Engineer: The target is a bacterial thioredoxin: MQDNVIIRCLKCGTKNRIPQQKLHGRSKCGKCGSLLDELIIACLKCGTKNRLSEERLHQKPVCGKCRSPLVVSQQKTKPLDVTDGSFAREVLASEISVLVDCWAPWCGPCRTLAPSIDELASDYASGVKVTKLNVDENPLTASQYGIHSIPTMLFFKEGKLVQRLTGTLPKEEIEKCLLSIIKTN

The starting design is a 71-residue minibinder: QPVLNREQKLKVLRYLFRAHRSRLREFRQENRYLMKQGSPRERRDAHRAYREFKAERRRVLRRSIRKVLNN

A model of the two together, with the target as the first chain:
């Protein structure tokens, strides 16, 4: 009996119903055009985007450039809002490295940066926790870290602040800094 | 939530006032061209935007001070 399967697009999340025999035919998402039978995974060591078939995922895939093991993560992970009350738990006690995006609603450059932060949260969900701190609502934490100008990005490794970037930067520069704090095995 | 002693509260309050001044200064710097050399309409709109921004910043500052003092 021929059955259709439902496959969620890895890029946009749209569910696509396709015949099972077409899985090998490189079917594309009806909404965004991305291939349905491939997952794109960013290498946590070098940042290279790797295309993997679903069949390859169970075979302990490695990065095609640097040979580091690839870690499969959810397609989309949103940044976590942190507060004065949750900062110690979510940032300082985190077992993985943390990026803290310090922002406020009135900050135009913060809005320009937000899509890059969202993409990094999704791209690196398995290796870094991406969080957001509203400095207007969280004066205690903002004071503790001296957040005088926004956007400011704070990079924590093992609960310690190890890097700070201020201003609007290209996603690639932020990504370079993220890669430097991600714990590699 | 952390409980602050008096010295810690004063440190946060000093931060709040410094940050408030810095944010107003940054807004003026980012909009200096329009406020000084824009067309008459552009200058009026820029000065109005600054007054509205300043008013909102004062409301946030008062709210933040209350949070610190009531901690």
């Amino acid at each position: 009996m021929q059955d259709n399967v439902i496959i969620r697009c890895l890029k946009c999340g749209t569910k696509n119903r396709i015949p099972q025999q077409k899985l090998h035919g490189r079917s594309k998402c009806g909404k965004c055009g991305s291939l349905l039978d491939e997952l794109i995974i960013a290498c946590l060591k070098c940042g290279t985007k790797n295309r993997l078939s679903e069949e390859r995922l169970h075979q302990k895939p490695v990065c095609g450039k640097c040979r580091s093991p690839l870690v499969v993560s959810q397609q989309k992970t949103k940044p976590l809002d942190v507060t004065d009350g949750s900062f110690a738990r979510e940032v300082l006690a985190s077992e993985i490295s943390v990026l803290v995006d310090c922002w406020a609603p009135w900050c135009g450059p913060c809005r320009t940066l937000a899509p890059s932060i969202d993409e990094l949260a999704s791209d690196y969900a398995s290796g870094v926790k991406v969080t957001k701190l509203n400095v207007d609502e969280n004066p205690l934490t903002a004071s503790q870290y001296g957040i005088h100008s926004i956007p400011t990005m704070l990079f924590f490794k093992e609960g310690k602040l190890v890097q700070r970037l201020t201003g609007t930067l290209p996603k690639e520069e932020i990504e370079k800094c993220l890669l430097s704090i991600i714990k590699t095995n | 939530q952390p409980v602050l002693n008096r010295e810690q509260k004063l440190k946060v309050l000093r931060y709040l006032f410094r940050a408030h001044r810095s944010r107003l200064r940054e807004f003026r710097q980012e909009n200096r061209y329009l406020m000084k050399q824009g067309s008459p309409r552009e200058r009026r709109d820029a000065h109005r935007a600054y007054r509205e921004f300043k008013a909102e910043r004062r409301r946030v500052l008062r709210r933040s001070i209350r949070k610190v003092l009531n901690n």

Where do they meet?

Analyst: Binder helix 1 lays Val12, Tyr15 and Arg18 along the target's Leu140 to His148 stretch, while Arg23 reaches target Trp106 and Asp136. Helix 2 also meets those two, plus target Glu137 and Pro139. All structures and outcomes here are computed predictions, not measurements.

Engineer: Is predicted binding worse or better with Val60Tyr?

Analyst: Worse. In helix 2, Val60 rests against target Asp136. Tyrosine keeps that contact and adds a hydrogen bond to its backbone, but the binder's Val12, Arg63 and Ser64 all lose contacts. The larger ring may shift the interface at a cost that new hydrogen bonds from helix 1 cannot repay.

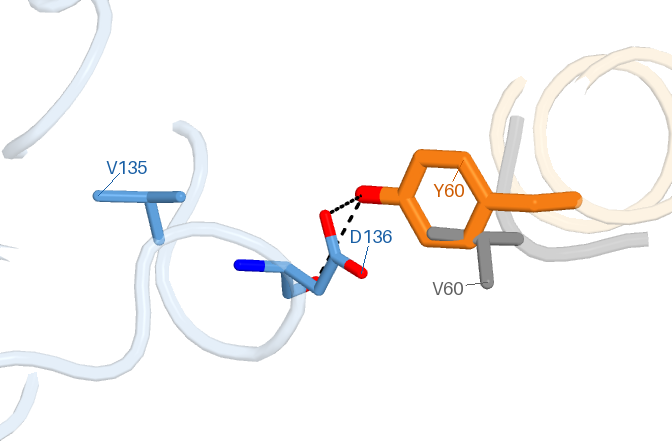
Val60Tyr beside target Val135 and Asp136, with the old side chain gray, the new one orange and target residues blue. Only one of the repeated predictions is pictured each time, with dashes for its possible hydrogen bonds; only those that persist from model to model count as bonds in the text.

Engineer: True or false: Arg57Phe is predicted to bind less tightly than the running best.

Analyst: True, far less tightly. Arg57, in helix 2, lies against target Trp106 and forms a salt bridge with Asp136. Phenylalanine keeps only the tryptophan contact, which suggests the charge pair matters.

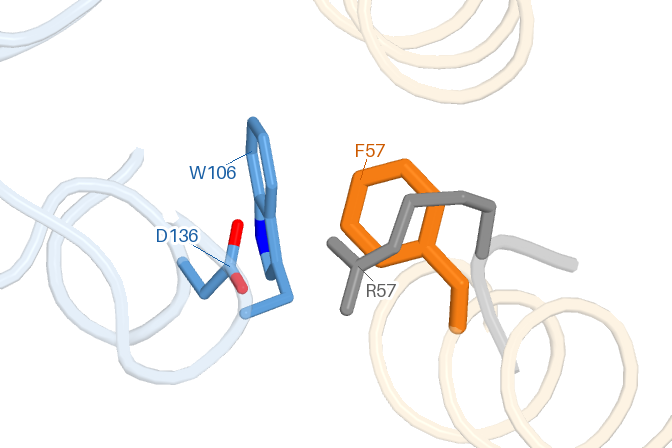
Arg57Phe with target Trp106 and Asp136.

Engineer: Good or bad for modelled binding: Val60Arg?

Analyst: Very bad. Valine's contact with target Asp136 gives way to no reliable pose, so contacts cannot explain it. Taken with tyrosine, it suggests that large side chains fit poorly here.

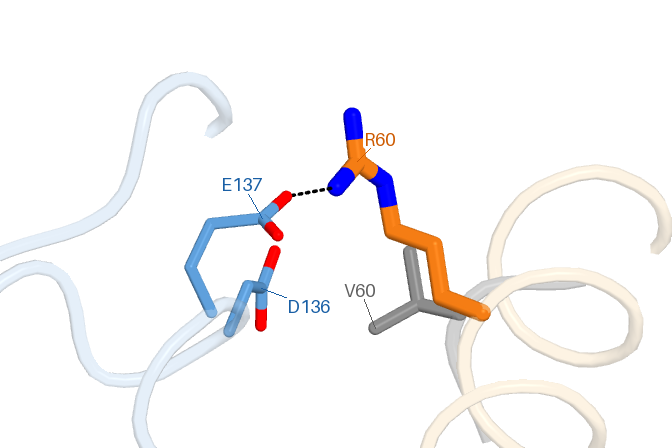
Val60Arg with target Asp136 and Glu137.

Engineer: Is predicted complex formation favoured or disfavoured by Tyr15Ser?

Analyst: Strongly disfavoured. The helix 1 tyrosine covers target Ala142, Ser143, Ile147 and His148 and hydrogen-bonds to the Ile147 backbone. The serine variant cannot be placed confidently, but serine is probably too short to span that patch.

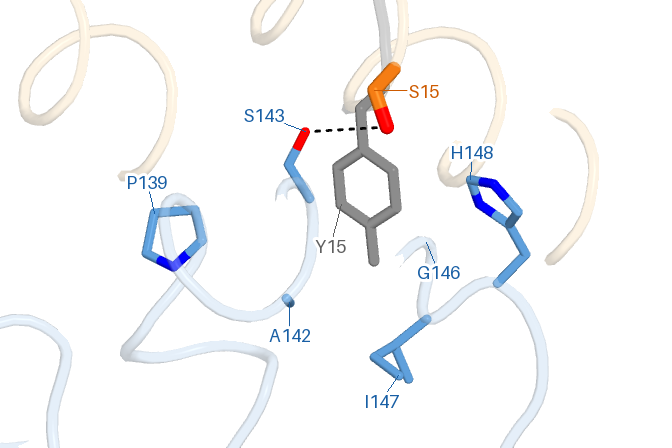
Tyr15Ser with target Ala142, Ser143, Ile147 and His148.

Engineer: Does Phe53Ile make computed binding worse or better?

Analyst: Worse. Phe53, in helix 2, leans on target Trp106, whereas isoleucine makes no lasting contact. The aromatic ring's reach and flat face seem useful here.

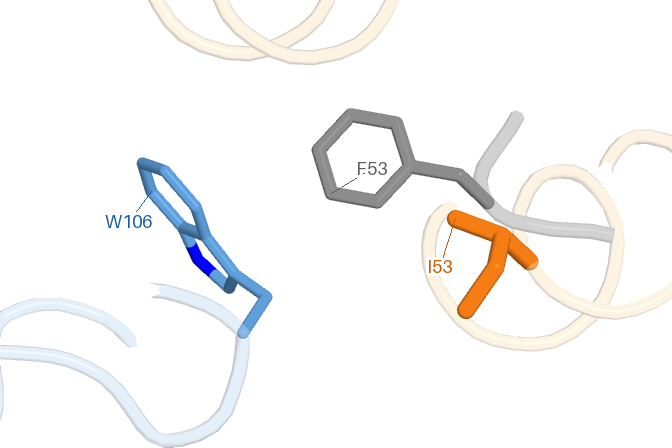
Phe53Ile with target Trp106.

Engineer: True or false: Arg57Trp weakens predicted binding.

Analyst: True, by a wide margin. Its pose is uncertain, but tryptophan has no charge to reproduce arginine's salt bridge with target Asp136, a likely reason.

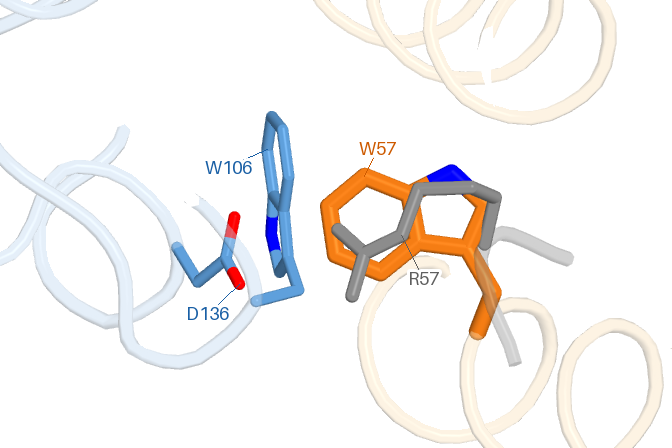
Arg57Trp with target Trp106 and Asp136.

Engineer: Is Val12Leu good or bad for expected binding?

Analyst: Very bad. Val12, in helix 1, nestles against target Leu140 and Ser143. The leucine variant has no trustworthy pose, so crowding by the longer side chain is only a guess.

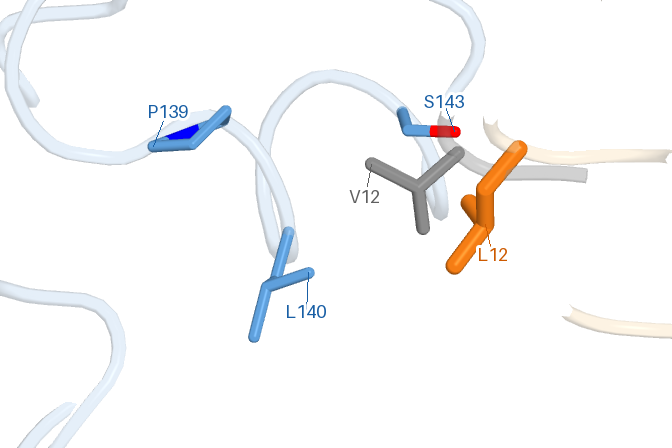
Val12Leu with target Pro139, Leu140 and Ser143.

Engineer: Is modelled complex formation favoured or disfavoured by Arg57Glu?

Analyst: Heavily disfavoured. No dependable pose emerges, but the edit puts a negative charge where arginine pairs with target Asp136, so repulsion is plausible.

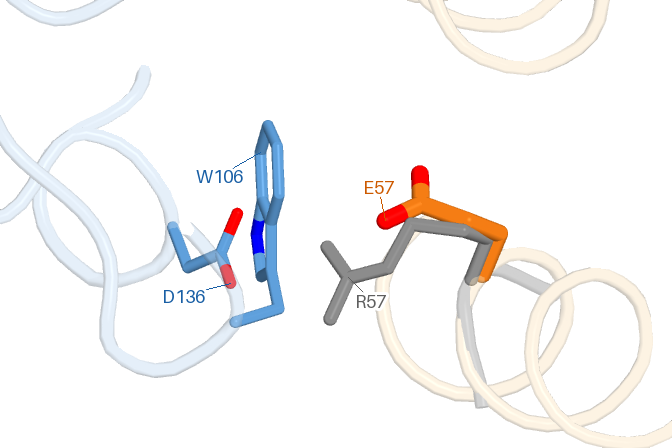
Arg57Glu laid onto the earlier design's pose, with target Trp106 and Asp136.

Engineer: Is predicted binding worse or better with Tyr15Asn?

Analyst: Far worse. Asparagine touches target Ser143 and His148 and hydrogen-bonds to the Ser143 backbone, but loses tyrosine's contacts with Ala142 and Ile147. As with serine, a small polar group apparently cannot replace the ring.

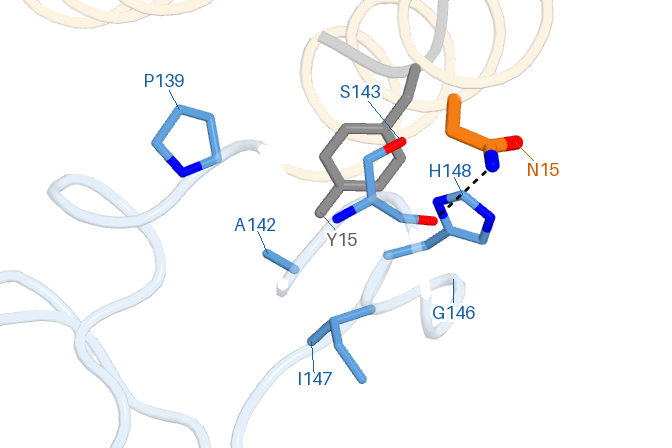
Tyr15Asn with target Ala142, Ser143, Ile147 and His148.

Engineer: True or false: Glu26Gln is expected to bind less tightly than the running best, still the starting design.

Analyst: False; it is predicted to bind more tightly and becomes the running best. This helix 1 glutamate has no stable target contact, while glutamine hydrogen-bonds to the backbone of target Ile150. Binder Ser22 also gains packing and a hydrogen bond with target His148. An amide can donate a hydrogen bond where a carboxylate cannot, which may suit this loop.

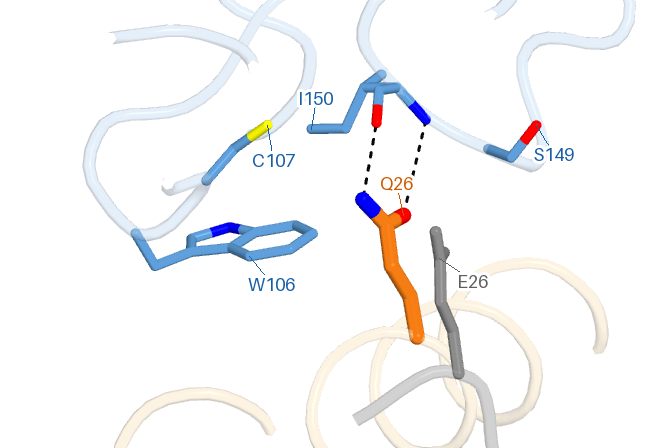
Glu26Gln with target Trp106, Ser149 and Ile150.

Engineer: Good or bad for computed binding: adding Glu30Arg?

Analyst: Neither, so Glu30 stays. In helix 1 it touches target Pro109, while arginine finds no steady partner. Binder Lys67 gains a contact with target Asp84, but Ser22 loses its packing and Gln26 its hydrogen bond. These may offset each other, or that bond may be only part of glutamine's benefit.

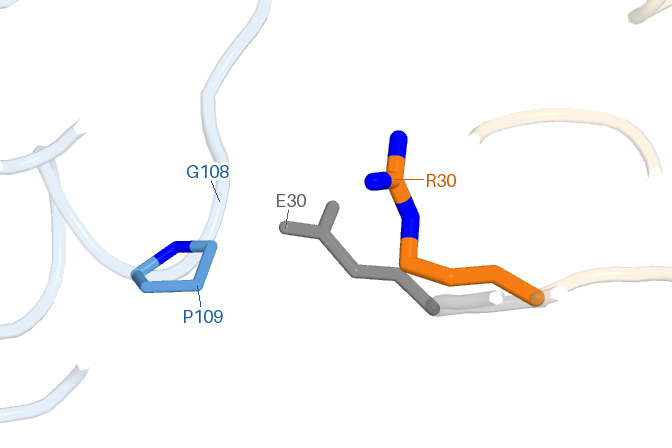
Glu30Arg with target Gly108 and Pro109.

Engineer: Is predicted complex formation favoured or disfavoured by Ser64Asn?

Analyst: Favoured, and it joins Glu26Gln in the running best. In helix 2, asparagine keeps serine's contact with target Pro139 and adds a hydrogen bond to the Asp136 backbone, probably through its longer reach. Binder Arg63 also bonds to that backbone, and binder Pro2 meets target Leu140.

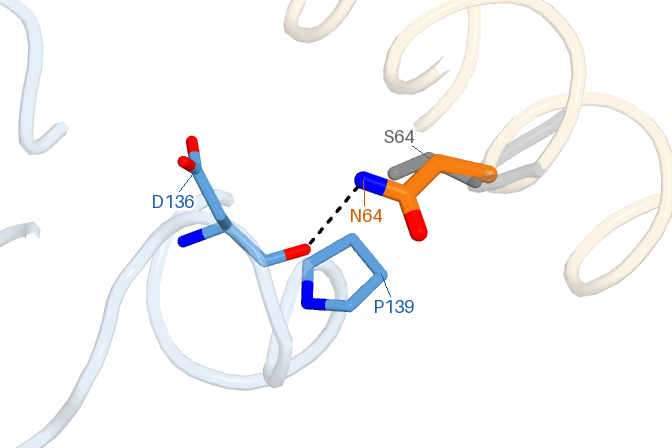
Ser64Asn with target Asp136 and Pro139.

Engineer: Is modelled binding worse or better with Asn64Trp?

Analyst: Worse. Tryptophan retains asparagine's contacts and adds target Glu137, yet binder Val60 and Arg63 lose contacts with target Asp136, and binder Val12 leaves target Ser143. Its bulk seems to unsettle the surrounding fit.

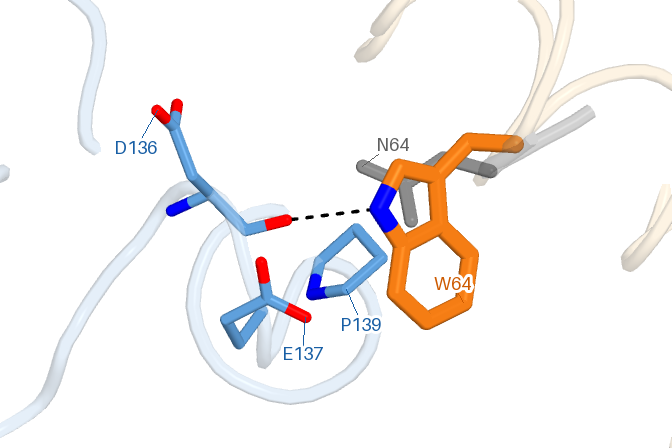
Asn64Trp with target Asp136, Glu137 and Pro139.

Engineer: True or false: Arg57Lys is predicted to bind less tightly than the running best.

Analyst: False; predicted binding is roughly equal, and arginine stays. Lysine preserves both the contact with target Trp106 and the salt bridge to Asp136. Set beside phenylalanine, tryptophan and glutamate, this points to positive charge as the requirement.

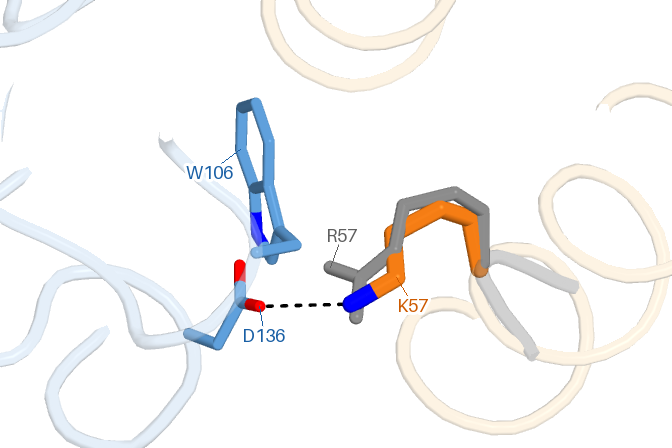
Arg57Lys with target Trp106 and Asp136.

Engineer: Good or bad for expected binding: Leu4Gln?

Analyst: Bad. Leu4, in a binder loop, only grazes target Leu140. Glutamine holds no contact, and binder Pro2 loses Leu140 too. The leucine may support a small hydrophobic cluster.

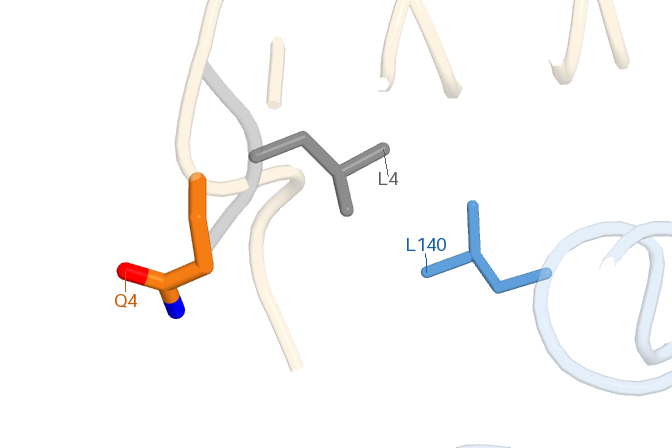
Leu4Gln with target Leu140.

Engineer: Is computed complex formation favoured or disfavoured by Arg23Tyr?

Analyst: Favoured, and the edit is kept. In the running best, this helix 1 arginine touches target Trp106 and Val135, pairs with Asp136 and hydrogen-bonds to the Ile147 backbone. Tyrosine gives up the salt bridge, keeps the rest and adds target His148 and Ser149. Broader packing apparently outweighs the lost charge, perhaps because binder Arg57 still pairs with Asp136.

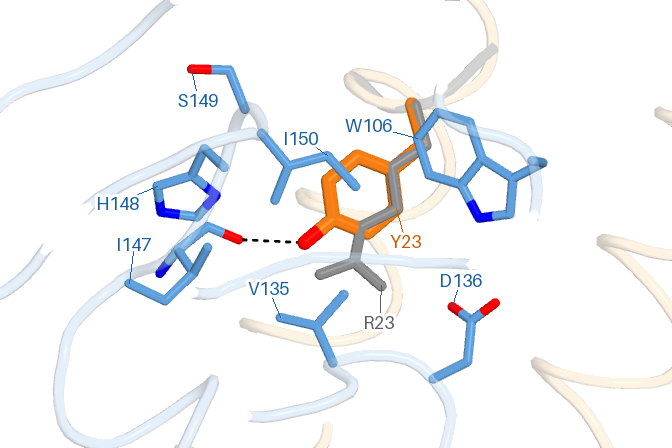
Arg23Tyr with target Trp106, Val135, Asp136, Ile147, His148 and Ser149.

Engineer: Which design is best overall?

Analyst: The one carrying Glu26Gln, Ser64Asn and Arg23Tyr. It has a confidently modelled interface and is predicted to bind far better than the start: QPVLNREQKLKVLRYLFRAHRSYLRQFRQENRYLMKQGSPRERRDAHRAYREFKAERRRVLRRNIRKVLNN

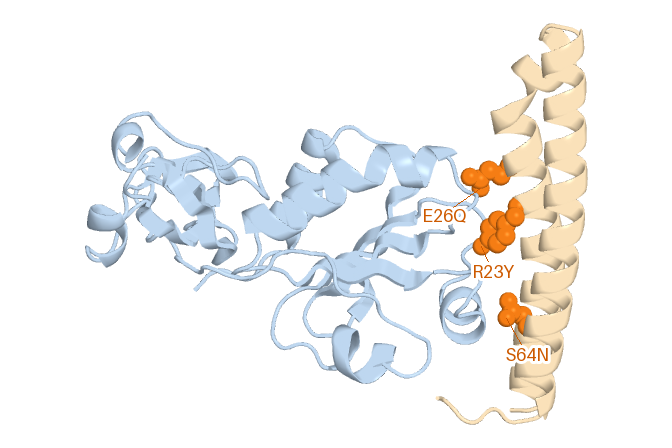
The whole final complex, with the target pale blue, the binder pale orange and side chains that differ from the start as orange spheres.

Engineer: What does this target want from a binder?

Analyst: The predictions favour aromatic side chains at binder positions 15, 23 and 53: two tyrosines that pack broadly and bond to the target's Ile147 backbone, and a phenylalanine against Trp106. They favour arginine or lysine at 57, paired with target Asp136, and amides at 26 and 64 that reach the target backbone at Ile150 and Asp136. Compact valines suit 12 and 60, and leucine suits 4 better than glutamine does.

They disfavour removing the positive charge at 57, trading the rings at 15 or 53 for smaller groups, enlarging 12 or 60, and putting anything as bulky as tryptophan at 64.